Mutating a nanobody against a Geomicrobium HPr domain

The target is an HPr domain-containing protein from an unclassified Geomicrobium, and the sequence used here may be just one domain of it. The site is a largely hydrophobic helical surface bordered by strands and polar loops. The binder is a 125-residue nanobody, numbered sequentially rather than by an antibody scheme.

Target sequence: MREAQIITIQLDENQTIFELSHCLSRYKSEVFVKKRVGGALYDVNLKSVLGLINLQLKNDDVVTVYAVGHDSREAVEAAVDFLS

Starting nanobody: QVQLVESGGGSVQAGGSLRLSCAASGSTSSIDIMGWFRQAPGKEREGVAALRTGSGTTYYADSVKGRFTVSLDNAKNTVYLQMNSLKPEDTALYYCAAFNLSGGSLSGFGGVSYWGQGTQVTVSA

Folding the sequences together gives this model.
């Protein structure tokens, strides 16, 4: 199954890449974020610390969050709640 | 401020090894993650390997797992990348990077990032 949402990034000081990884660890789905930077489209696994660091998400970025797997709806909702 | 100086790049034949070094100086106590990124001509920058400075936890790109090892010498504030079994597709400009993720922003989410000038690695067939 595949679910997707478009969101605007809104993070505060309590939302770290480590907390995101912990939040998503209970879902079996692979969860991704797509962000366009200077004409390039980045597609990054949210469970990948390296990918997240390289992407350098900032508040007010508009991105697509999507997931693939049997619990994809729940996983997208959790990621969206964390990121927005 | 943090300054990062990479060294150890060069040319090798496929199957060879190289060891990259990145010496960090300045206000290094606030750095949460250090690591290596690379960019090949015509491609976007990608993460290669990184580690959490406090816990020592390491992270690797799937394309380098089992071949590359990231490590940190805390006494010298130097991060290393041991690259074994090199392939032509590993050819790239390798950057050292350091991140202060203070307060937990996911960007370095809003945190401070420092980047070296890069060191070239060229792997010939």
């Amino acid at each position: 199954m595949r679910e997707a949402q478009i969101i605007t990034i809104q993070l505060d000081e309590n939302q770290t890449i480590f907390e995101l990884s912990h939040c998503l660890s209970r879902y079996k789905s692979e969860v991704f974020v797509k962000k366009r930077v200077g004409g390039a489209l980045y597609d990054v696994n949210l469970k990948s610390v390296l990918g997240l660091i390289n992407l350098q998400l900032k508040n007010d970025d508009v991105v697509t969050v999507y997931a693939v797997g049997h619990d994809s709806r729940e996983a997208v909702e959790a990621a969206v709640d964390f990121l927005s | 401020q943090v300054q990062l100086v990479e060294s150890g790049g060069g040319s090798v034949q496929a199957g060879g090894s190289l060891r990259l070094s990145c010496a960090a100086s300045g206000s290094t106590s606030s750095i949460d993650i250090m690591g290596w990124f690379r960019q090949a001509p015509g491609k976007e920058r990608e993460g290669v390997a990184a580690l959490r400075t406090g816990s020592g936890t390491t992270y690797y790109a799937d394309s380098v797992k089992g071949r590359f090892t990231v490590s940190l010498d805390n006494a010298k504030n130097t991060v290393y990348l041991q690259m074994n079994s090199l392939k032509p597709e590993d050819t790239a400009l390798y950057y050292c990077a350091a991140f202060n993720l203070s307060g937990g922003s996911l960007s370095g989410f809003g945190g401070v990032s420092y980047w070296g000038q890069g060191t070239q690695v060229t792997v010939s067939a």

Nothing here is measured in a lab: the structures are predicted, and each outcome is a computed judgement of the modelled interface.

At the start, the nanobody's CDR3 puts F109 against target L11, I17, L52 and L57, L106 against L11, L101 against I17 and F18, and F99 against I53. I33 in CDR1 touches target F18 and I53, while in CDR2, R52 meets F18 and Y59 meets V49 and L50. From the framework, F37 rests on target I53 and N54, E44 lies against A40 and Y42, and R45 hydrogen bonds to N54.

Mutations are always in the nanobody. Each step is made on, and compared with, the best design so far, which I call the parent.

1. Y59F+F99W+L106H performs on a par with the parent in silico. F59 keeps the contacts with target V49 and L50 and adds F18, so the tyrosine hydroxyl looks dispensable. The larger W99 still sits on target I53. The more polar H106 gives up target L11 and only grazes N59, and nanobody E44 loses target A40. Gains and losses may be cancelling, and the starting design remains the parent.

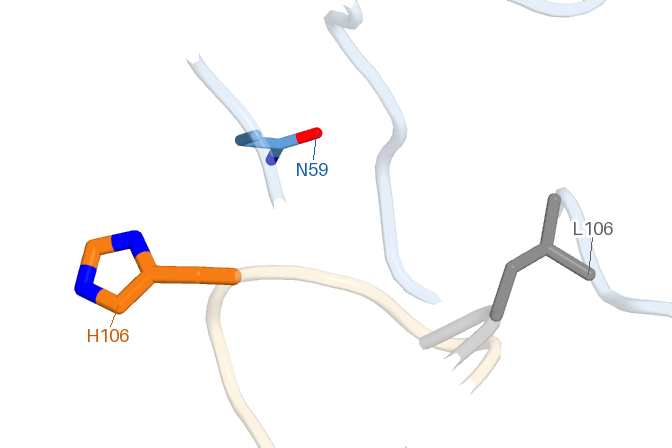
L106H near target N59, with the old binder laid onto the new pose; in the close-ups, old side chains are gray, new ones orange and target residues blue. In every panel, a dashed line is a polar contact in that particular model; the text counts only contacts that most of the models share.

2. With G103D+G104R+S107N, the computed result is essentially unchanged. Position 103 has no stable contact before or after, and R104 loses the glycine's faint touch on target E13. N107 trades a marginal contact with target Q56 for packing against K58, and nanobody G110 gains a backbone hydrogen bond to target L57. Neither new charge finds a partner, which may be why they do so little. Nothing is carried forward.

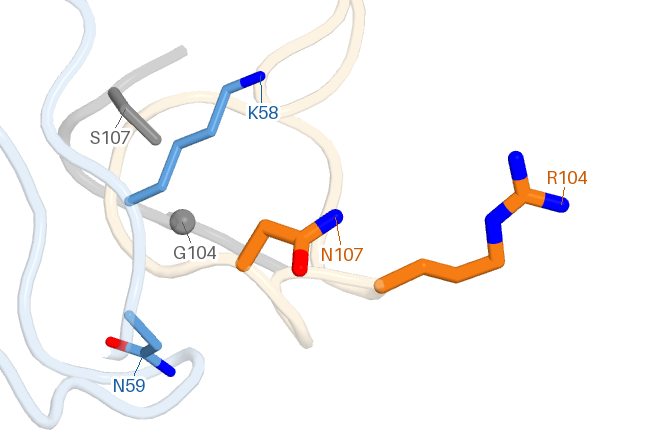
S107N and G104R with target K58 and N59, the old binder laid onto the new pose.

3. I33K+G104S+F109I underperforms the parent by a wide margin in silico. The variant cannot be placed reliably on the target, so we have only the old contacts to reason from. K33 puts a charge where isoleucine touches target F18 and I53, and I109 removes the ring that spans target L11, I17, L52 and L57. Either could be costly, and G104S, at a position that only brushes target E13, cannot be cleared either.

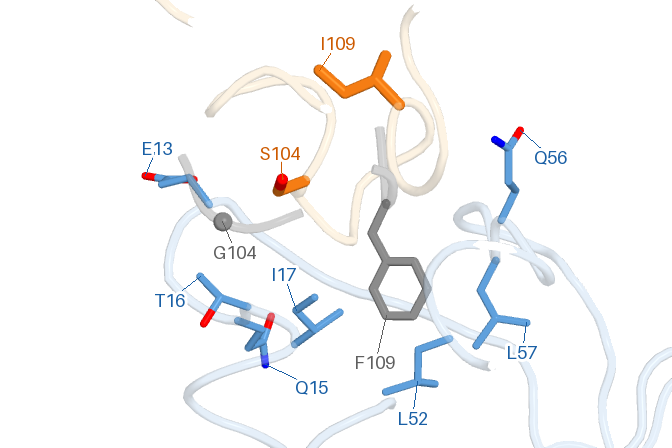
F109I and G104S laid onto the earlier design's pose, with target E13, Q15, T16, I17, L52, Q56 and L57.

4. A50I+R52T+F109Y also underperforms in silico, though less severely. Again no trustworthy pose emerges. Y109 would bring a hydroxyl into a hydrophobic cluster, T52 shortens a side chain that lies on target F18, and I50 adds bulk where alanine just reaches target L50. An unpaired hydroxyl and crowding are both plausible causes, and the parent stays.

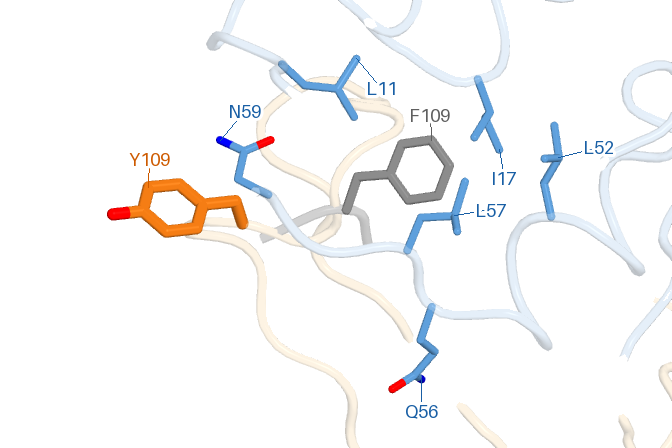
F109Y laid onto the earlier design's pose, among target L11, I17, L52, Q56, L57 and N59.

5. I33L+L101F+V112K comes out level with the parent in silico. L33 covers target F18 and I53 just as isoleucine does. F101 keeps target I17 and F18 and extends to I53, position 112 stays off the target, and nanobody E44 loses target A40. Swapping one hydrophobic side chain for another seems well tolerated on this patch, but the set is not adopted.

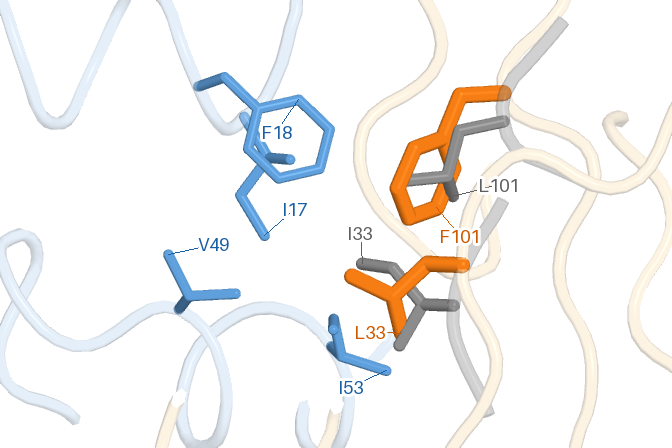
I33L and L101F beside target I17, F18, V49 and I53.

6. For A50S+Y59V+L106I, the outcome is heavy underperformance in silico. There is no dependable pose to inspect. Step 1 keeps a ring at nanobody position 59 and holds level, whereas valine may be too short to cover target V49 and L50. I106 adds branching next to the backbone where leucine contacts target L11, and S50 adds polarity near target L50. The blame cannot be divided, and all three are dropped.

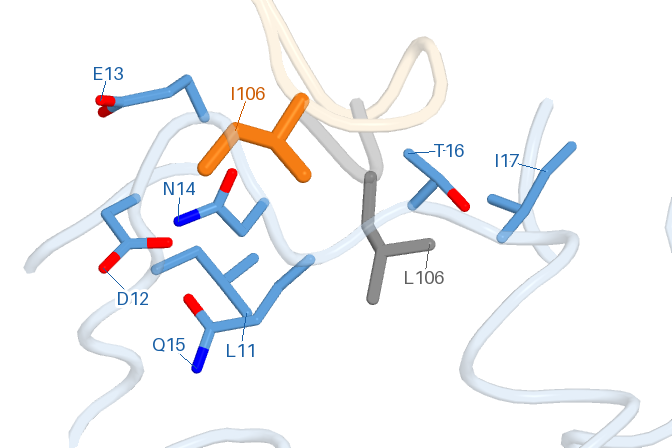
L106I laid onto the earlier design's pose, alongside target L11 through I17.

7. I33T+R52L+G103L neither outperforms nor underperforms the parent in silico. The smaller T33 loses target F18 and hardly reaches I53, while nanobody L101 picks up I53. Leucine at 52 lies on target F18 as arginine does, suggesting that this contact needs no charge. L103 only skims target E13, so its hydrophobic surface goes mostly unused. The parent is unchanged.

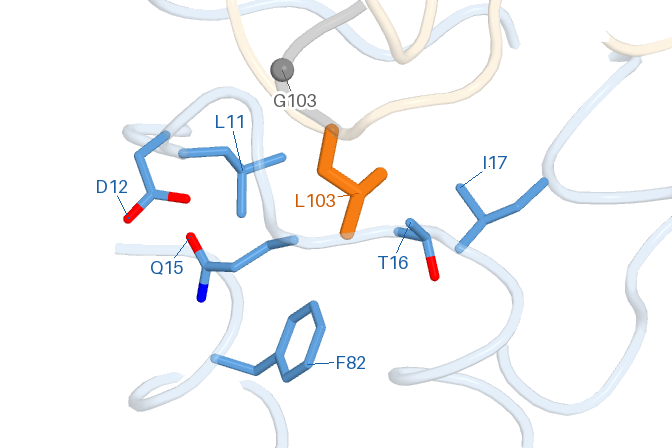
G103L with target L11, D12, Q15, T16, I17 and F82, the old binder laid onto the new pose.

8. Y59R+F109W+G110N falls far short of the parent in silico. No reliable complex is predicted. R59 would put a charge on target V49 and L50, and W109 may be too large for the space phenylalanine fills. G110 has no stable contact, but a glycine can allow a backbone turn that other residues make less readily. Any of these could contribute, and none is kept.

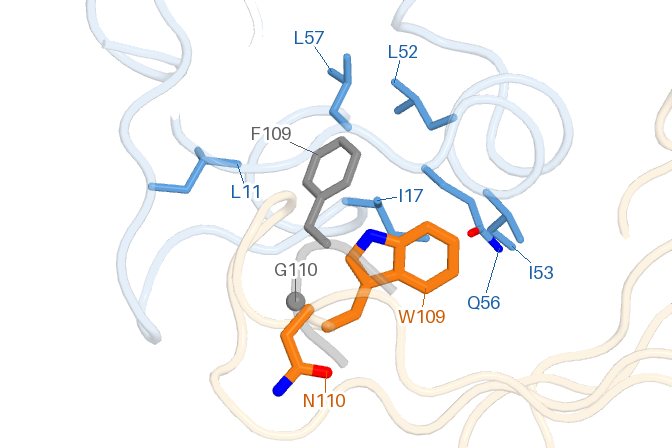
F109W and G110N laid onto the earlier design's pose, with target L11, I17, L52, I53, Q56 and L57.

9. R52Y+S107I+G110E underperforms the parent in silico. This variant also lacks a credible pose, and the old contacts explain little: nanobody R52 lies on target F18, S107 scarcely touches Q56, and G110 holds nothing. As in step 8, G110 is replaced, which hints at a role in loop shape without establishing one. The starting design is still the parent.

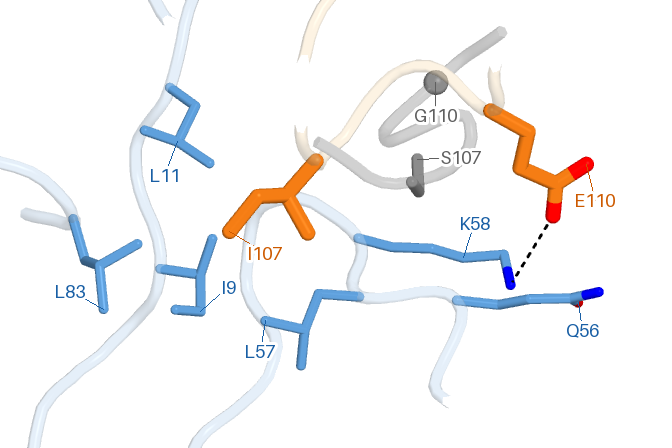
S107I and G110E with target I9, L11, Q56, L57, K58 and L83.

10. I33L+G108L+F109V outperforms the parent in silico. The pose shifts, and CDR3 reassigns its roles. Where G108 has no stable contact, L108 nestles among target L11, T16, I17, L20, L52 and F82 and forms a backbone hydrogen bond with Q15. V109 leaves target I17 and L52 and now meets L11, D12, L57 and K58. Nanobody L106 gains a backbone hydrogen bond to target I17, and S113 hydrogen bonds to Q56. L33 keeps only target I53, L101 swaps F18 for I53, and E44 loses A40.

My reading is that leucine takes over the hydrophobic pocket and reaches further into it, while the smaller valine makes room. That could explain why shrinking F109 works here but not in step 3, where no leucine stands in. The three mutations arrive together, so the credit is shared, and all pass into the new parent.

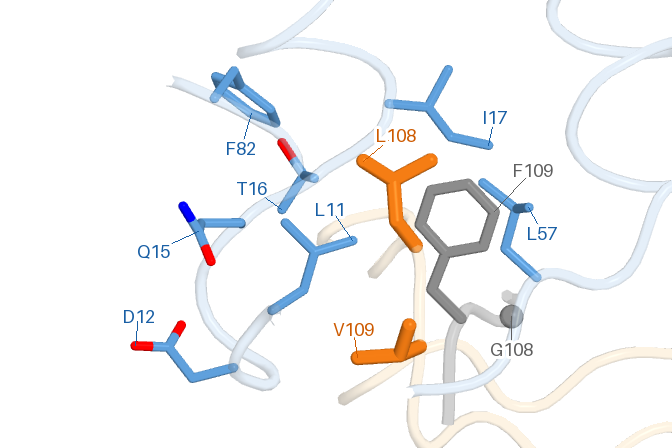
F109V and G108L with target L11, D12, Q15, T16, I17, L57 and F82.

11. Against this parent, L33S+Y59S+S107N underperforms badly in silico. The prediction settles on no convincing pose. Small polar serines replace both the leucine on target I53 and the ring on target V49 and L50, probably stripping away hydrophobic cover. S107N is tolerated in step 2, but S107 now lies against target E13 and hydrogen bonds to its backbone, so that tolerance may not transfer. The mutations are discarded.

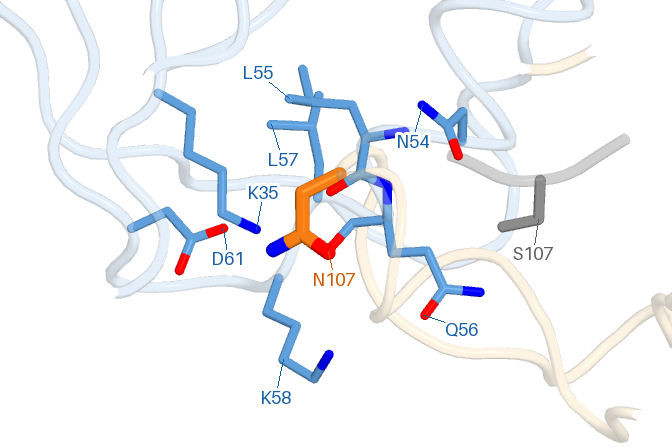
S107N laid onto the earlier design's pose, with target K35, N54, L55, Q56, L57, K58 and D61.

12. S102R alone makes no real difference in silico. Serine only brushes target E13, whereas arginine lies against it and forms a salt bridge, and nanobody S107 stops packing on E13. A likely reason for the flat result is that a salt bridge at the rim competes with water and restricts a flexible side chain, leaving little net gain. S102 stays.

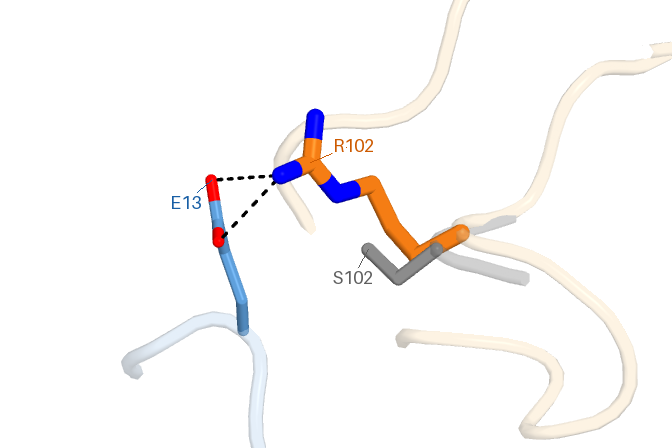
S102R next to target E13.

13. A50Y+L106I+S107K underperforms steeply in silico. With no reliable pose, the causes are guesses. Y50 is far bulkier than the alanine near target L50. I106 could disturb the backbone hydrogen bond and packing that L106 makes with target I17. K107 replaces the serine at target E13, and any attraction between the opposite charges does not rescue the set. The parent from step 10 stands.

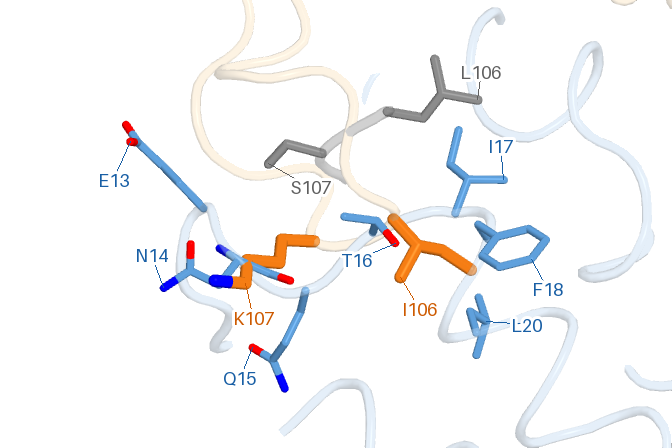
L106I and S107K laid onto the earlier design's pose, with target E13 through F18 and L20.

14. L108K, on its own, underperforms the parent in silico. Lysine abandons the pocket lined by target L11, I17, L20, L52 and F82, loses the backbone bond to Q15, and forms a salt bridge with E13 instead. The pose shifts: nanobody G104 replaces L106 as the backbone partner of target I17, L106 meets L11, and Y59 reaches F18. Nanobody F37 loses target N54, and R45 loses its hydrogen bond to that residue's backbone. This single change supports the importance of L108, presumably because a charge is costly to bury and a salt bridge does not repay an empty pocket. Leucine stays.

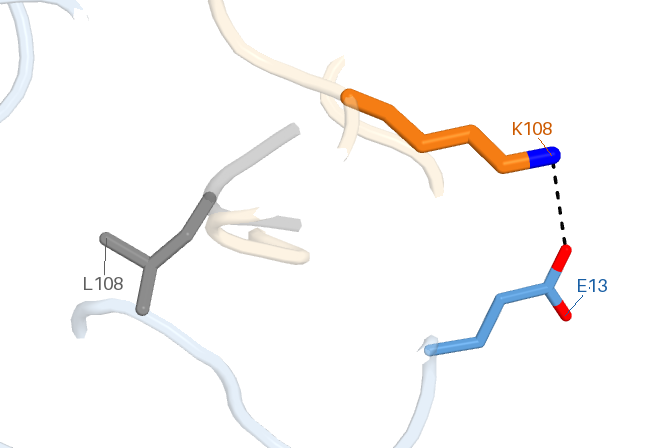
L108K with target E13, the old binder laid onto the new pose.

15. The single mutation L101F outperforms the parent in silico. Both side chains sit on target I53, and nanobody S107 actually loses its hydrogen bond and packing with target E13, so the contacts do not explain the gain. The broader ring may simply cover I53 better. The same mutation is part of the neutral step 5, so its value may depend on the shifted pose or on its companions. F101 joins the parent.

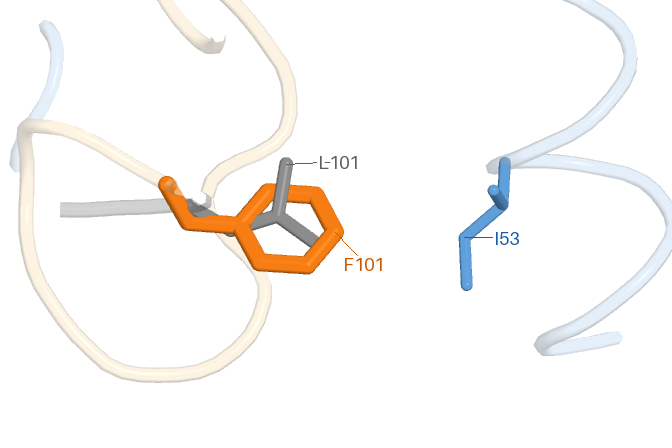
L101F against target I53.

16. R52Q+G111A+V112K outperforms that parent in silico. Nanobody position 52 only grazes target F18, whether arginine or glutamine, and positions 111 and 112 make no stable contact before or after. Any benefit is probably indirect, perhaps from alanine stiffening CDR3 or lysine suiting solvent better than valine. No mutation can be singled out, and all three are kept.

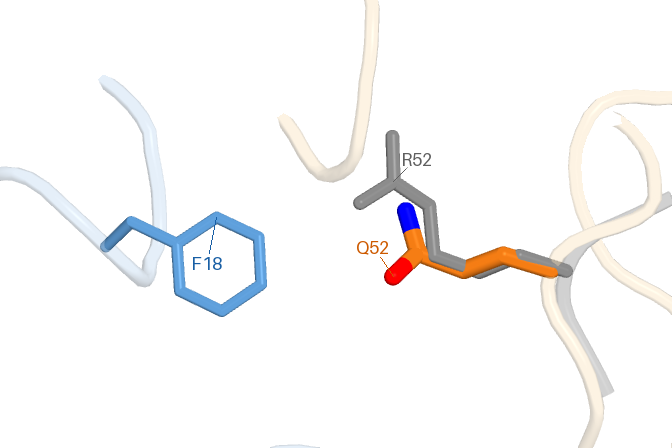
R52Q near target F18.

The best design overall is the one from step 16, carrying I33L+R52Q+L101F+G108L+F109V+G111A+V112K. It far outperforms the start in silico, and its interface is predicted with confidence.

Final nanobody: QVQLVESGGGSVQAGGSLRLSCAASGSTSSIDLMGWFRQAPGKEREGVAALQTGSGTTYYADSVKGRFTVSLDNAKNTVYLQMNSLKPEDTALYYCAAFNFSGGSLSLVGAKSYWGQGTQVTVSA

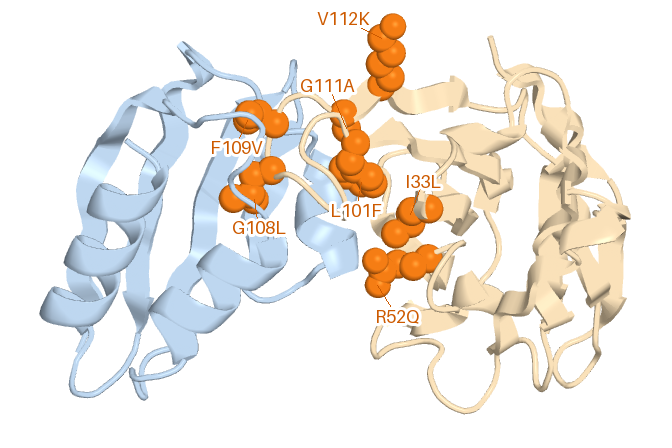
The whole final complex, with the target pale blue, the binder pale orange and side chains that differ from the start as orange spheres.

So what does this target want? Above all, the predictions favor a hydrophobic side chain in the pocket formed by target L11, I17, L20, L52 and F82. Leucine at nanobody 108 fills it, with a small hydrophobic V109 alongside and backbone hydrogen bonds from 106 and 108 to target I17 and Q15. They also favor nonpolar cover for target I53, from nanobody L33, F37, F99 and F101, with phenylalanine preferred over leucine at 101 in this pose. An aromatic ring at nanobody 59 suits target V49 and L50. Around the edge, nanobody R45 hydrogen bonds to target N54 and Y42, S102 to E13, and S113 to Q56, though none of these bonds is tested by removal alone in the final design.

The clearest thing to avoid is lysine at 108, and a salt bridge to target E13 brings no predicted gain in either single mutation that makes one. Losing the ring at 59, replacing A50 or G110, and putting isoleucine at 106 appear only in underperforming combinations, so the predictions favor leaving those positions alone without showing that each change is harmful by itself.